An exposed β-strand poses a double chemical problem for a binder: its backbone needs hydrogen-bonding partners, while its side chains need a compatible surface. In the Vibrio response regulator VbsA, the site considered here combines such a strand, rich in aromatic rings, with neighbouring helices and loops that carry charge.

The target sequence is: MNKMNCLIFDDHPLVCVAIKSLLKEQGMTNEVFTATSAKSAFKTLKESNIELLILDVNLADCDGFDFYKRIKSHGYEGKVIFFSAETSQMYSQMAFRSGADGYVCKSENHDILKDAIEAVVKGYTFFKFKQVANEVREMPQLSSRESAVMKYLLQGKSNRDIASVLSISDKTVSTYKRRVLDKFNVKNIVELTRVAGT

The starting minibinder, of 79 residues, is: MSEKQKENIIAIIRQVAKLLGLPFKMENVNKDDPGIITFLKQEGDKLYLYTFLVRYDPESPDDPDNDEYFLMIKKEQIN

The predicted pose of the binder on its target:
């Protein structure tokens, strides 16, 4: 089995250290790199042959889904496992539809991340669902901005709060909100939560 | 594995196969382990083998109320 060069991108250094230690003990990786910023992560991806990316969703300087989309457009063809504190089934579904290879919650037992890494190295995806007959829903194709806005809408954030978090205007948030509602063919956030929430 | 769990696994596979445009048929279900199933799909000149593995959470294998499952899918070109 070829051992993979791995990049861990998480803005929490202690998380990076913990995952690096886990990967070394597991013995399925060659070199293990860490990054705590998008600039550093992108530089490592450019300068090293990274075959496995363990990627946080909520990063200080970017959204992990946007980062993944960006590196794919620049030619990244390696494996990606999201490792995130977000427990909503929506994030697992978003990761699945994005073409990622796995999604693991940080709240899971440590053995779950080890199992995900092993599965992904063997060519499988790895996703955990609850009530799976209803959890893998057909979802509209959303842009990265639309997905980010929907994420915060489902968390109950106001348009102003979303504008602040994403560093965009309230008008821009309203535009993306309308597009999301239209794509789901719903009239309001309550209906959106029913069809897209957990 | 209970009969309810087997039914849930089959429903999961059917739903995901539909999402991926794969031809689901009950004859493809492994009677001894319905959580393992394979599909063939032609995509242009390439023929792909899809392998689905659906498993219960290993931390709660005997809990009759356990509704959490792992979905693992492998896609292999075979020509």
């Amino acid at each position: 089995m070829n051992k993979m060069n791995c990049l861990i991108f998480d803005d929490h250094p202690l998380v990076c250290v913990a995952i690096k230690s886990l990967l070394k003990e597991q013995g399925m990786t060659n070199e293990v790199f860490t990054a705590t910023s998008a600039k550093s992560a992108f530089k490592t991806l450019k300068e090293s042959n990274i075959e496995l990316l363990i990627l946080d969703v909520n990063l200080a300087d970017c959204d992990g889904f946007d980062f993944y989309k960006r590196i794919k457009s620049h030619g990244y063809e390696g494996k990606v496992i999201f490792f995130s504190a977000e427990t909503s089934q929506m994030y697992s579904q978003m990761a699945f539809r994005s073409g990622a290879d796995g999604y693991v919650c940080k709240s899971e037992n440590h053995d779950i991340l080890k199992d995900a890494i092993e599965a992904v190295v063997k060519g499988y995806t790895f996703f955990k669902f609850k009530q799976v007959a209803n959890e893998v829903r057909e979802m509209p194709q959303l842009s990265s901005r639309e997905s980010a806005v929907m994420k915060y809408l489902l968390q109950g954030k106001s348009n102003r709060d979303i504008a602040s978090v994403l560093s965009i205007s309230d008008k821009t948030v309203s535009t993306y909100k309308r597009r999301v509602l239209d794509k789901f063919n719903v009239k309001n956030i309550v209906e959106l939560t029913r069809v897209a929430g957990t | 594995m209970s009969e309810k769990q087997k039914e849930n696994i089959i429903a999961i596979i059917r739903q995901v196969a539909k999402l991926l445009g794969l031809p689901f048929k009950m004859e493809n279900v492994n009677k001894d382990d319905p959580g393992i199933i394979t599909f063939l799909k032609q995509e242009g000149d390439k023929l792909y083998l899809y392998t689905f593995l659906v498993r219960y959470d290993p931390e709660s294998p005997d809990d009759p109320d356990n509704d959490e499952y792992f979905l693992m899918i492998k896609k292999e070109q075979i020509n």

All structures and effects on binding are a model's presumably reasonable estimates, not measurements. Residues cited with numbers up to 79 belong to the binder, and higher numbers to the target. Initially, the binder's third strand pairs with target residues T125 to F129, with its first helix alongside. Each round modifies the parent, meaning the best design so far.

## Round 1: position 53

The replacement is L to F at position 53, in the second strand, where leucine rests against target Y124. When it comes to this change, predicted binding gets worse, and the parent stays. F53 still meets Y124, but binder T51 no longer does, suggesting that the larger ring disturbs their shared packing.

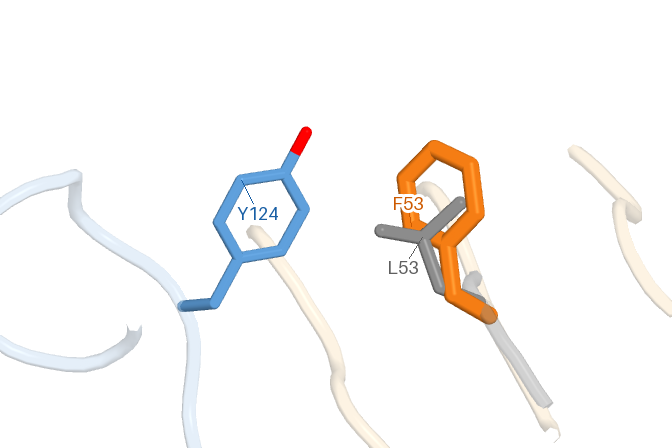
L to F at position 53 beside target Y124, with the old side chain gray, the new one orange and target residues blue. In every panel, a dashed line is a polar contact in that particular model; a bond that most other predictions lack is treated as absent in the text.

## Round 2: position 12

I to Y at position 12 alters a first-helix residue with no persistent target contact. This binder should bind far less avidly than the parent and is set aside. It has no reliable modelled placement on the target. Tyrosine may fit poorly where the helix meets the interface, though no contacts establish this.

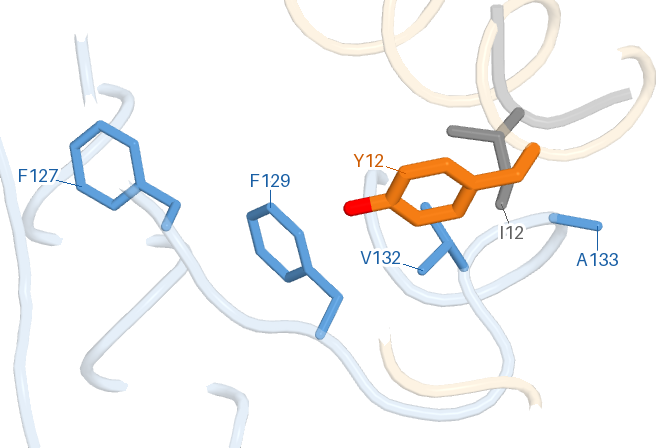
I to Y at position 12, superimposed on the parent's pose, with target F127, F129, V132 and A133.

## Round 3: positions 59 and 74

E to T at position 59 accompanies K to F at position 74. Loop residue E59 only grazes target N109, whereas third-strand K74 hydrogen-bonds to the K122 backbone and lies against G123 and Y124. The predicted outcome is a less stable complex, so the parent remains. The binding geometry is uncertain. Phenylalanine's side chain cannot donate a hydrogen bond, a plausible cost, but neither replacement is tested alone.

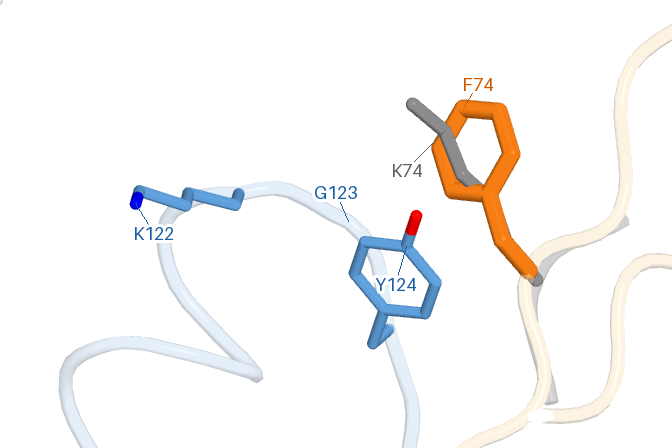
K to F at position 74, with target K122, G123 and Y124.

## Round 4: positions 69 and 72

The third strand receives Y to R at position 69 and M to Y at position 72. Y69 pairs through its backbone with target F129, and M72 lies across Y124, T125 and F126. Introducing both is expected to lower binding sharply, and neither is kept. The variant cannot be placed with confidence, perhaps because the new side chains unsettle strand pairing.

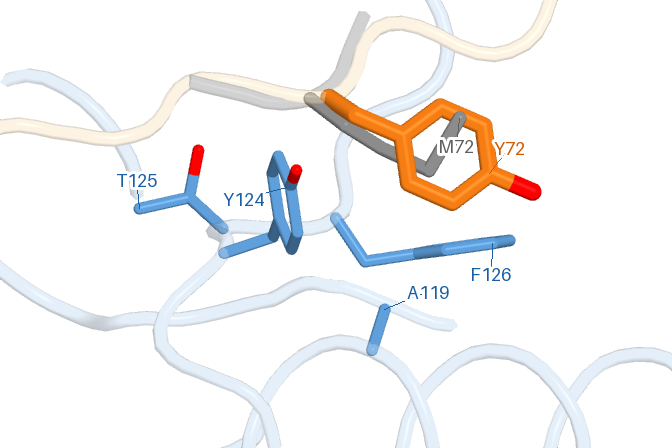
M to Y at position 72, with target A119, Y124, T125 and F126.

## Round 5: positions 12 and 71

I to F at position 12 joins L to F at position 71. I12 lacks a steady target partner, while third-strand L71 pairs with the F127 backbone and touches F129. With these replacements, modelled binding gets worse, leaving the parent in place. No dependable pose emerges, and two added rings may crowd the space around target F129.

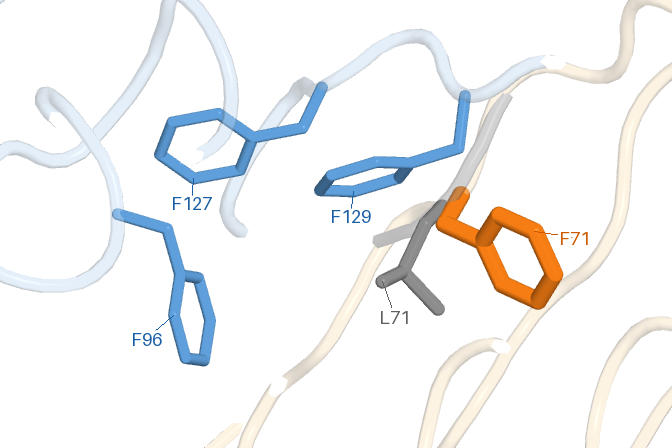
L to F at position 71, with target F96, F127 and F129.

## Round 6: positions 71 and 72

L to W at position 71 and M to Y at position 72 alter neighbours that together contact target Y124 through F127, and F129. The resulting binder should bind much less avidly than the parent, which is retained. Its placement is unresolved, and adjacent bulky aromatics could hinder the close approach of the two backbones.

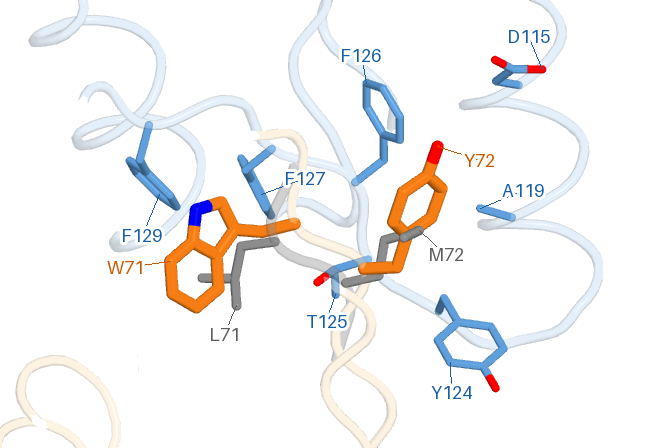
L to W at position 71 and M to Y at position 72, with target residues including Y124, F126, F127 and F129.

## Round 7: positions 57 and 72

D to Y at position 57 comes with M to W at position 72. Loop residue D57 forms a salt bridge with target K128, and M72 covers Y124 through F126. The computed outcome is a destabilized complex, and both are dropped.

Y57 touches I112 and hydrogen-bonds to D115, while W72 reaches E118, A119, Y124 and F126. Binder V16 gains contact with F129 and R55 a salt bridge with D115, but D67 leaves K130. These new contacts apparently fail to repay the losses, which include the bridge from position 57 to K128.

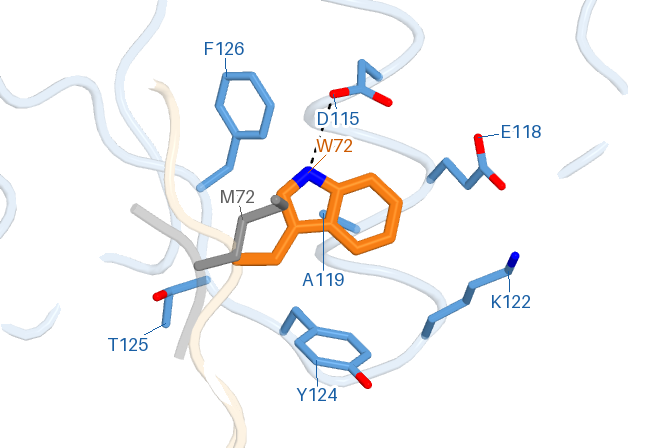
M to W at position 72, with target residues including E118, A119, Y124 and F126.

## Round 8: positions 12 and 68

I to L at position 12 is paired with E to D at position 68. I12 has no regular target contact, while loop residue E68 touches K130 and forms a salt bridge with K128. Introducing the pair is predicted to leave binding about the same, and the parent is kept. D68 preserves the bridge without touching K130, L12 meets F129, and binder R55 bridges to D115. Conserved charge and aliphatic character probably explain the tolerance.

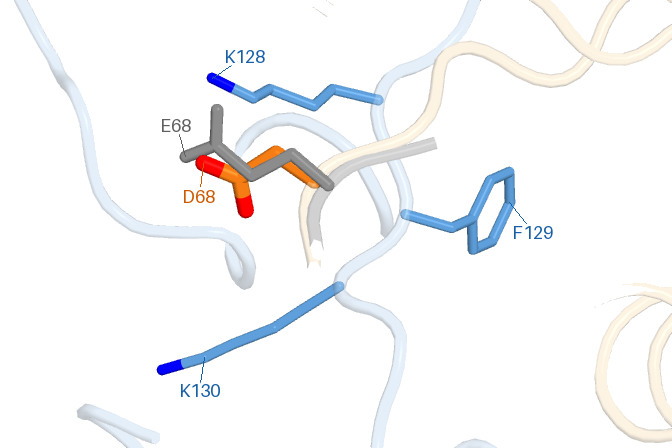
E to D at position 68, with target K128, F129 and K130.

## Round 9: positions 71 and 74

The replacements are L to K at position 71 and K to R at position 74. L71 sits against target F129, and K74 engages K122 through Y124. Here predicted binding gets much worse, so the parent stands. No trustworthy pose is available. Burying a charge beside F129 would be costly, although the arginine may also contribute.

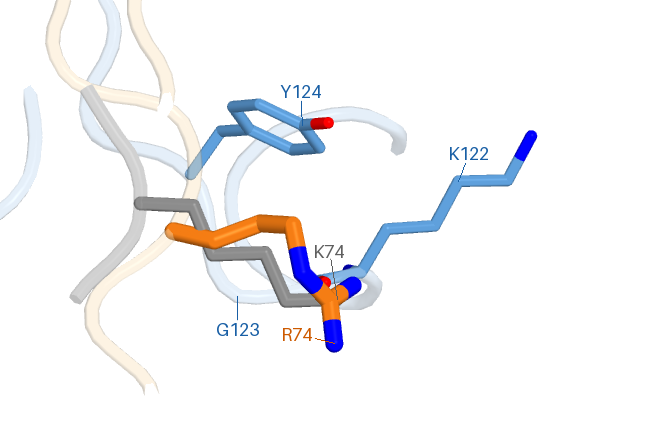
K to R at position 74, superimposed on the parent's pose, with target K122, G123 and Y124.

## Round 10: positions 70 and 73

F to N at position 70 and I to A at position 73 both affect the third strand. F70 nestles among target I112, F126 and K128, while I73 touches F96 and pairs with T125. This variant should bind far less avidly than the parent and is discarded. Its docking is uncertain, but removing hydrophobic surface from both faces of the strand is a likely cause.

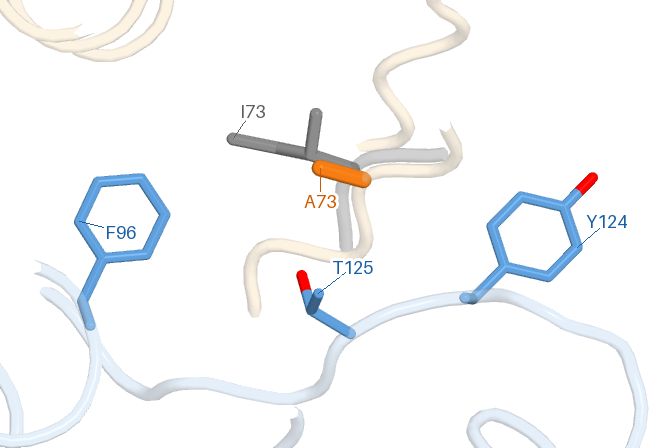
I to A at position 73, with target F96, Y124 and T125.

## Round 11: positions 15 and 71

Q to R at position 15 accompanies L to V at position 71. First-helix Q15 hydrogen-bonds to the target V136 backbone, and L71 contacts F127 and F129. The predicted outcome is a more stable complex, and this design becomes the parent.

R15 bonds to the K130 backbone instead, and V71 preserves both of leucine's contacts. Binder V16 now meets F129, and E68 hydrogen-bonds to Q89. Compact, β-branched valine suits strands and may leave room for the helix, though its contribution cannot be separated from arginine's.

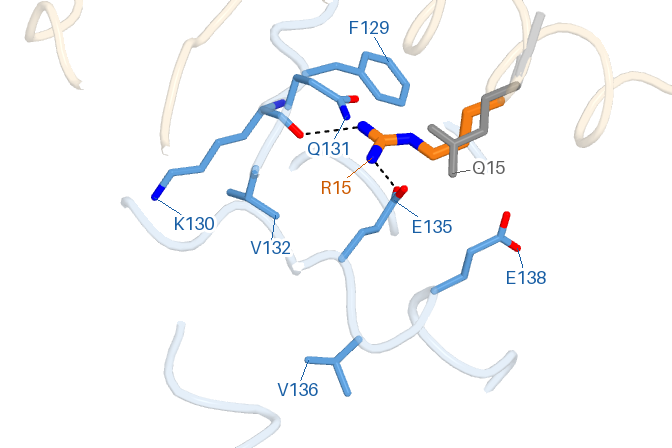
Q to R at position 15, with target residues including K130, Q131 and V136.

## Round 12: positions 12 and 51

I to H at position 12 joins T to Y at position 51. In this parent, I12 rests on target Q131 and second-strand T51 just brushes Y124. Introducing both is expected to lower binding greatly, and neither is retained. With no reliable pose, a polar ring at 12 and crowding near Y124 are only candidate explanations.

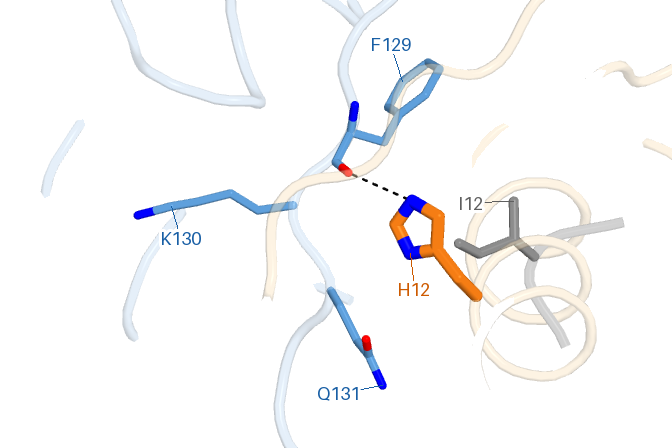
I to H at position 12, with target F129, K130 and Q131.

## Round 13: positions 12 and 69

I to T at position 12 and Y to R at position 69 change residues that contact target Q131 and the F129 backbone, respectively. For this pair, computed binding gets far worse, and the parent is unchanged. The arrangement of the complex is again unclear. Both variants containing R69 fare badly, hinting that positive charge is unsuitable there, but each carries a second replacement.

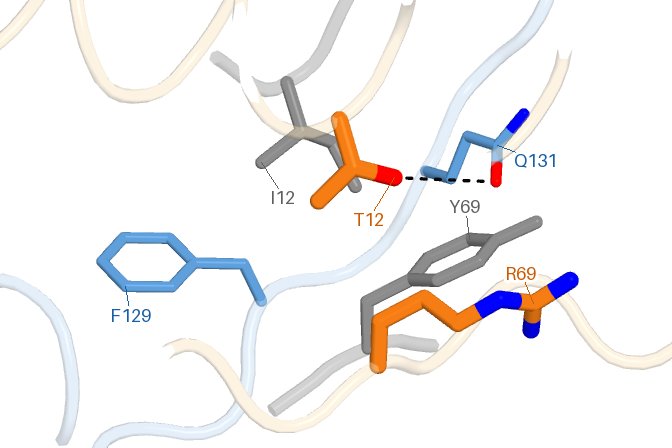
Y to R at position 69 and I to T at position 12, with target F129 and Q131.

## Round 14: positions 19 and 67

L to E at position 19 comes with D to A at position 67. First-helix L19 touches target F96 and E138, while loop residue D67 shares a backbone hydrogen bond with Q131. This binder should bind more avidly than the parent, and succeeds it.

E19 stays against F96 and adds a salt bridge with R97, whereas A67 only skims F129 through Q131. Binder I12 gains F129, but E68 loses Q89 and I73 loses F96. The new charge pair plausibly outweighs these losses, although alanine may share the credit.

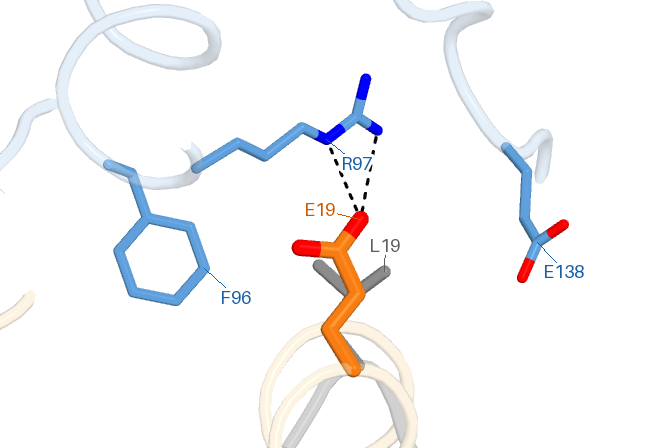
L to E at position 19, with target F96, R97 and E138.

## Round 15: position 16

V to I at position 16 enlarges a first-helix residue lying against target F96 and F129. The modelled outcome is a stabilized complex, and I16 is carried forward. It retains only F129 in this model, while binder D57 gains packing against K128 and I12 loses F129. The extra carbon may fill space better, but the contacts do not clearly explain the gain.

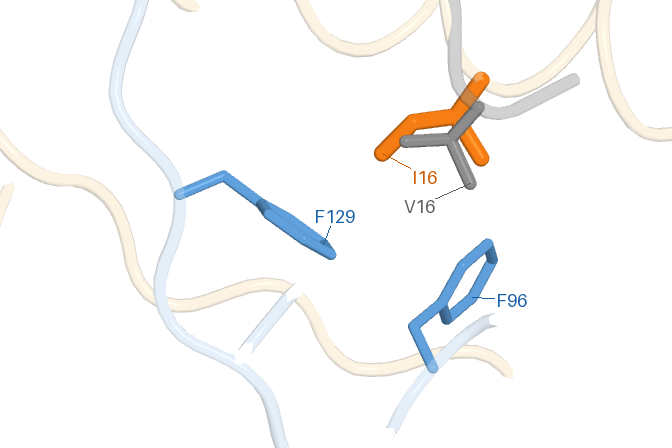
V to I at position 16, with target F96 and F129.

## Round 16: positions 37 and 69

I to A at position 37 accompanies Y to M at position 69. First-strand I37 has no lasting target contact, and Y69 pairs with the F129 backbone. Introducing both is predicted to raise binding, and both are kept.

A37 still lacks a steady target partner, while M69 maintains the pairing and adds contact with Q131. Binder N8 trades Q131 for a hydrogen bond to the A133 backbone, R15 bonds to Q131, and I12 regains F129. T51 loses Y124 and M72 loses A119. Flexible methionine may help the helix settle against the target loop, though an indirect effect of A37 remains possible.

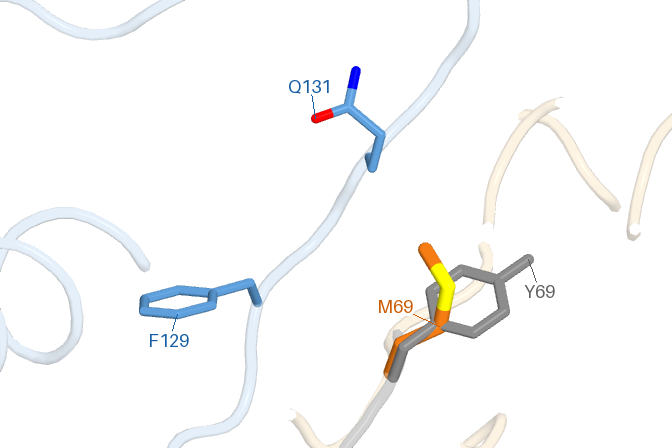
Y to M at position 69, with target F129 and Q131.

## What the predictions favor

The round 16 design is the best overall, with predicted binding far better than at the start. It carries R15, I16, E19, A37, A67, M69 and V71.

Its sequence is: MSEKQKENIIAIIRRIAKELGLPFKMENVNKDDPGIATFLKQEGDKLYLYTFLVRYDPESPDDPDNAEMFVMIKKEQIN

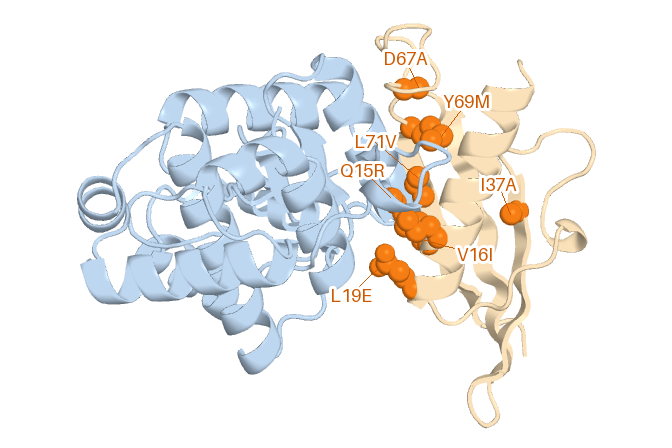
The whole final complex, with the target pale blue, the binder pale orange and side chains that differ from the start as orange spheres.

The predictions favor a binder strand whose backbone at 69, 71 and 73 pairs with target F129, F127 and T125. Its preferred side chains are hydrophobic: methionine at 69 and 72, phenylalanine at 70, valine at 71 and isoleucine at 73. Aliphatic I12, I16 and L20 cover target F129 and F96, and L53 meets Y124. Around this core, acidic residues at 19, 57 and 68 complement target R97 and K128, while R15 and K74 supply hydrogen bonds.

The clearest things to avoid are tyrosine at 12 and phenylalanine at 53, each tested alone. Paired replacements argue more tentatively against other rings or polar residues at 12, aromatics at 71, 72 or 74, positive charge at 69 or 71, and loss of hydrophobic bulk at 70 and 73.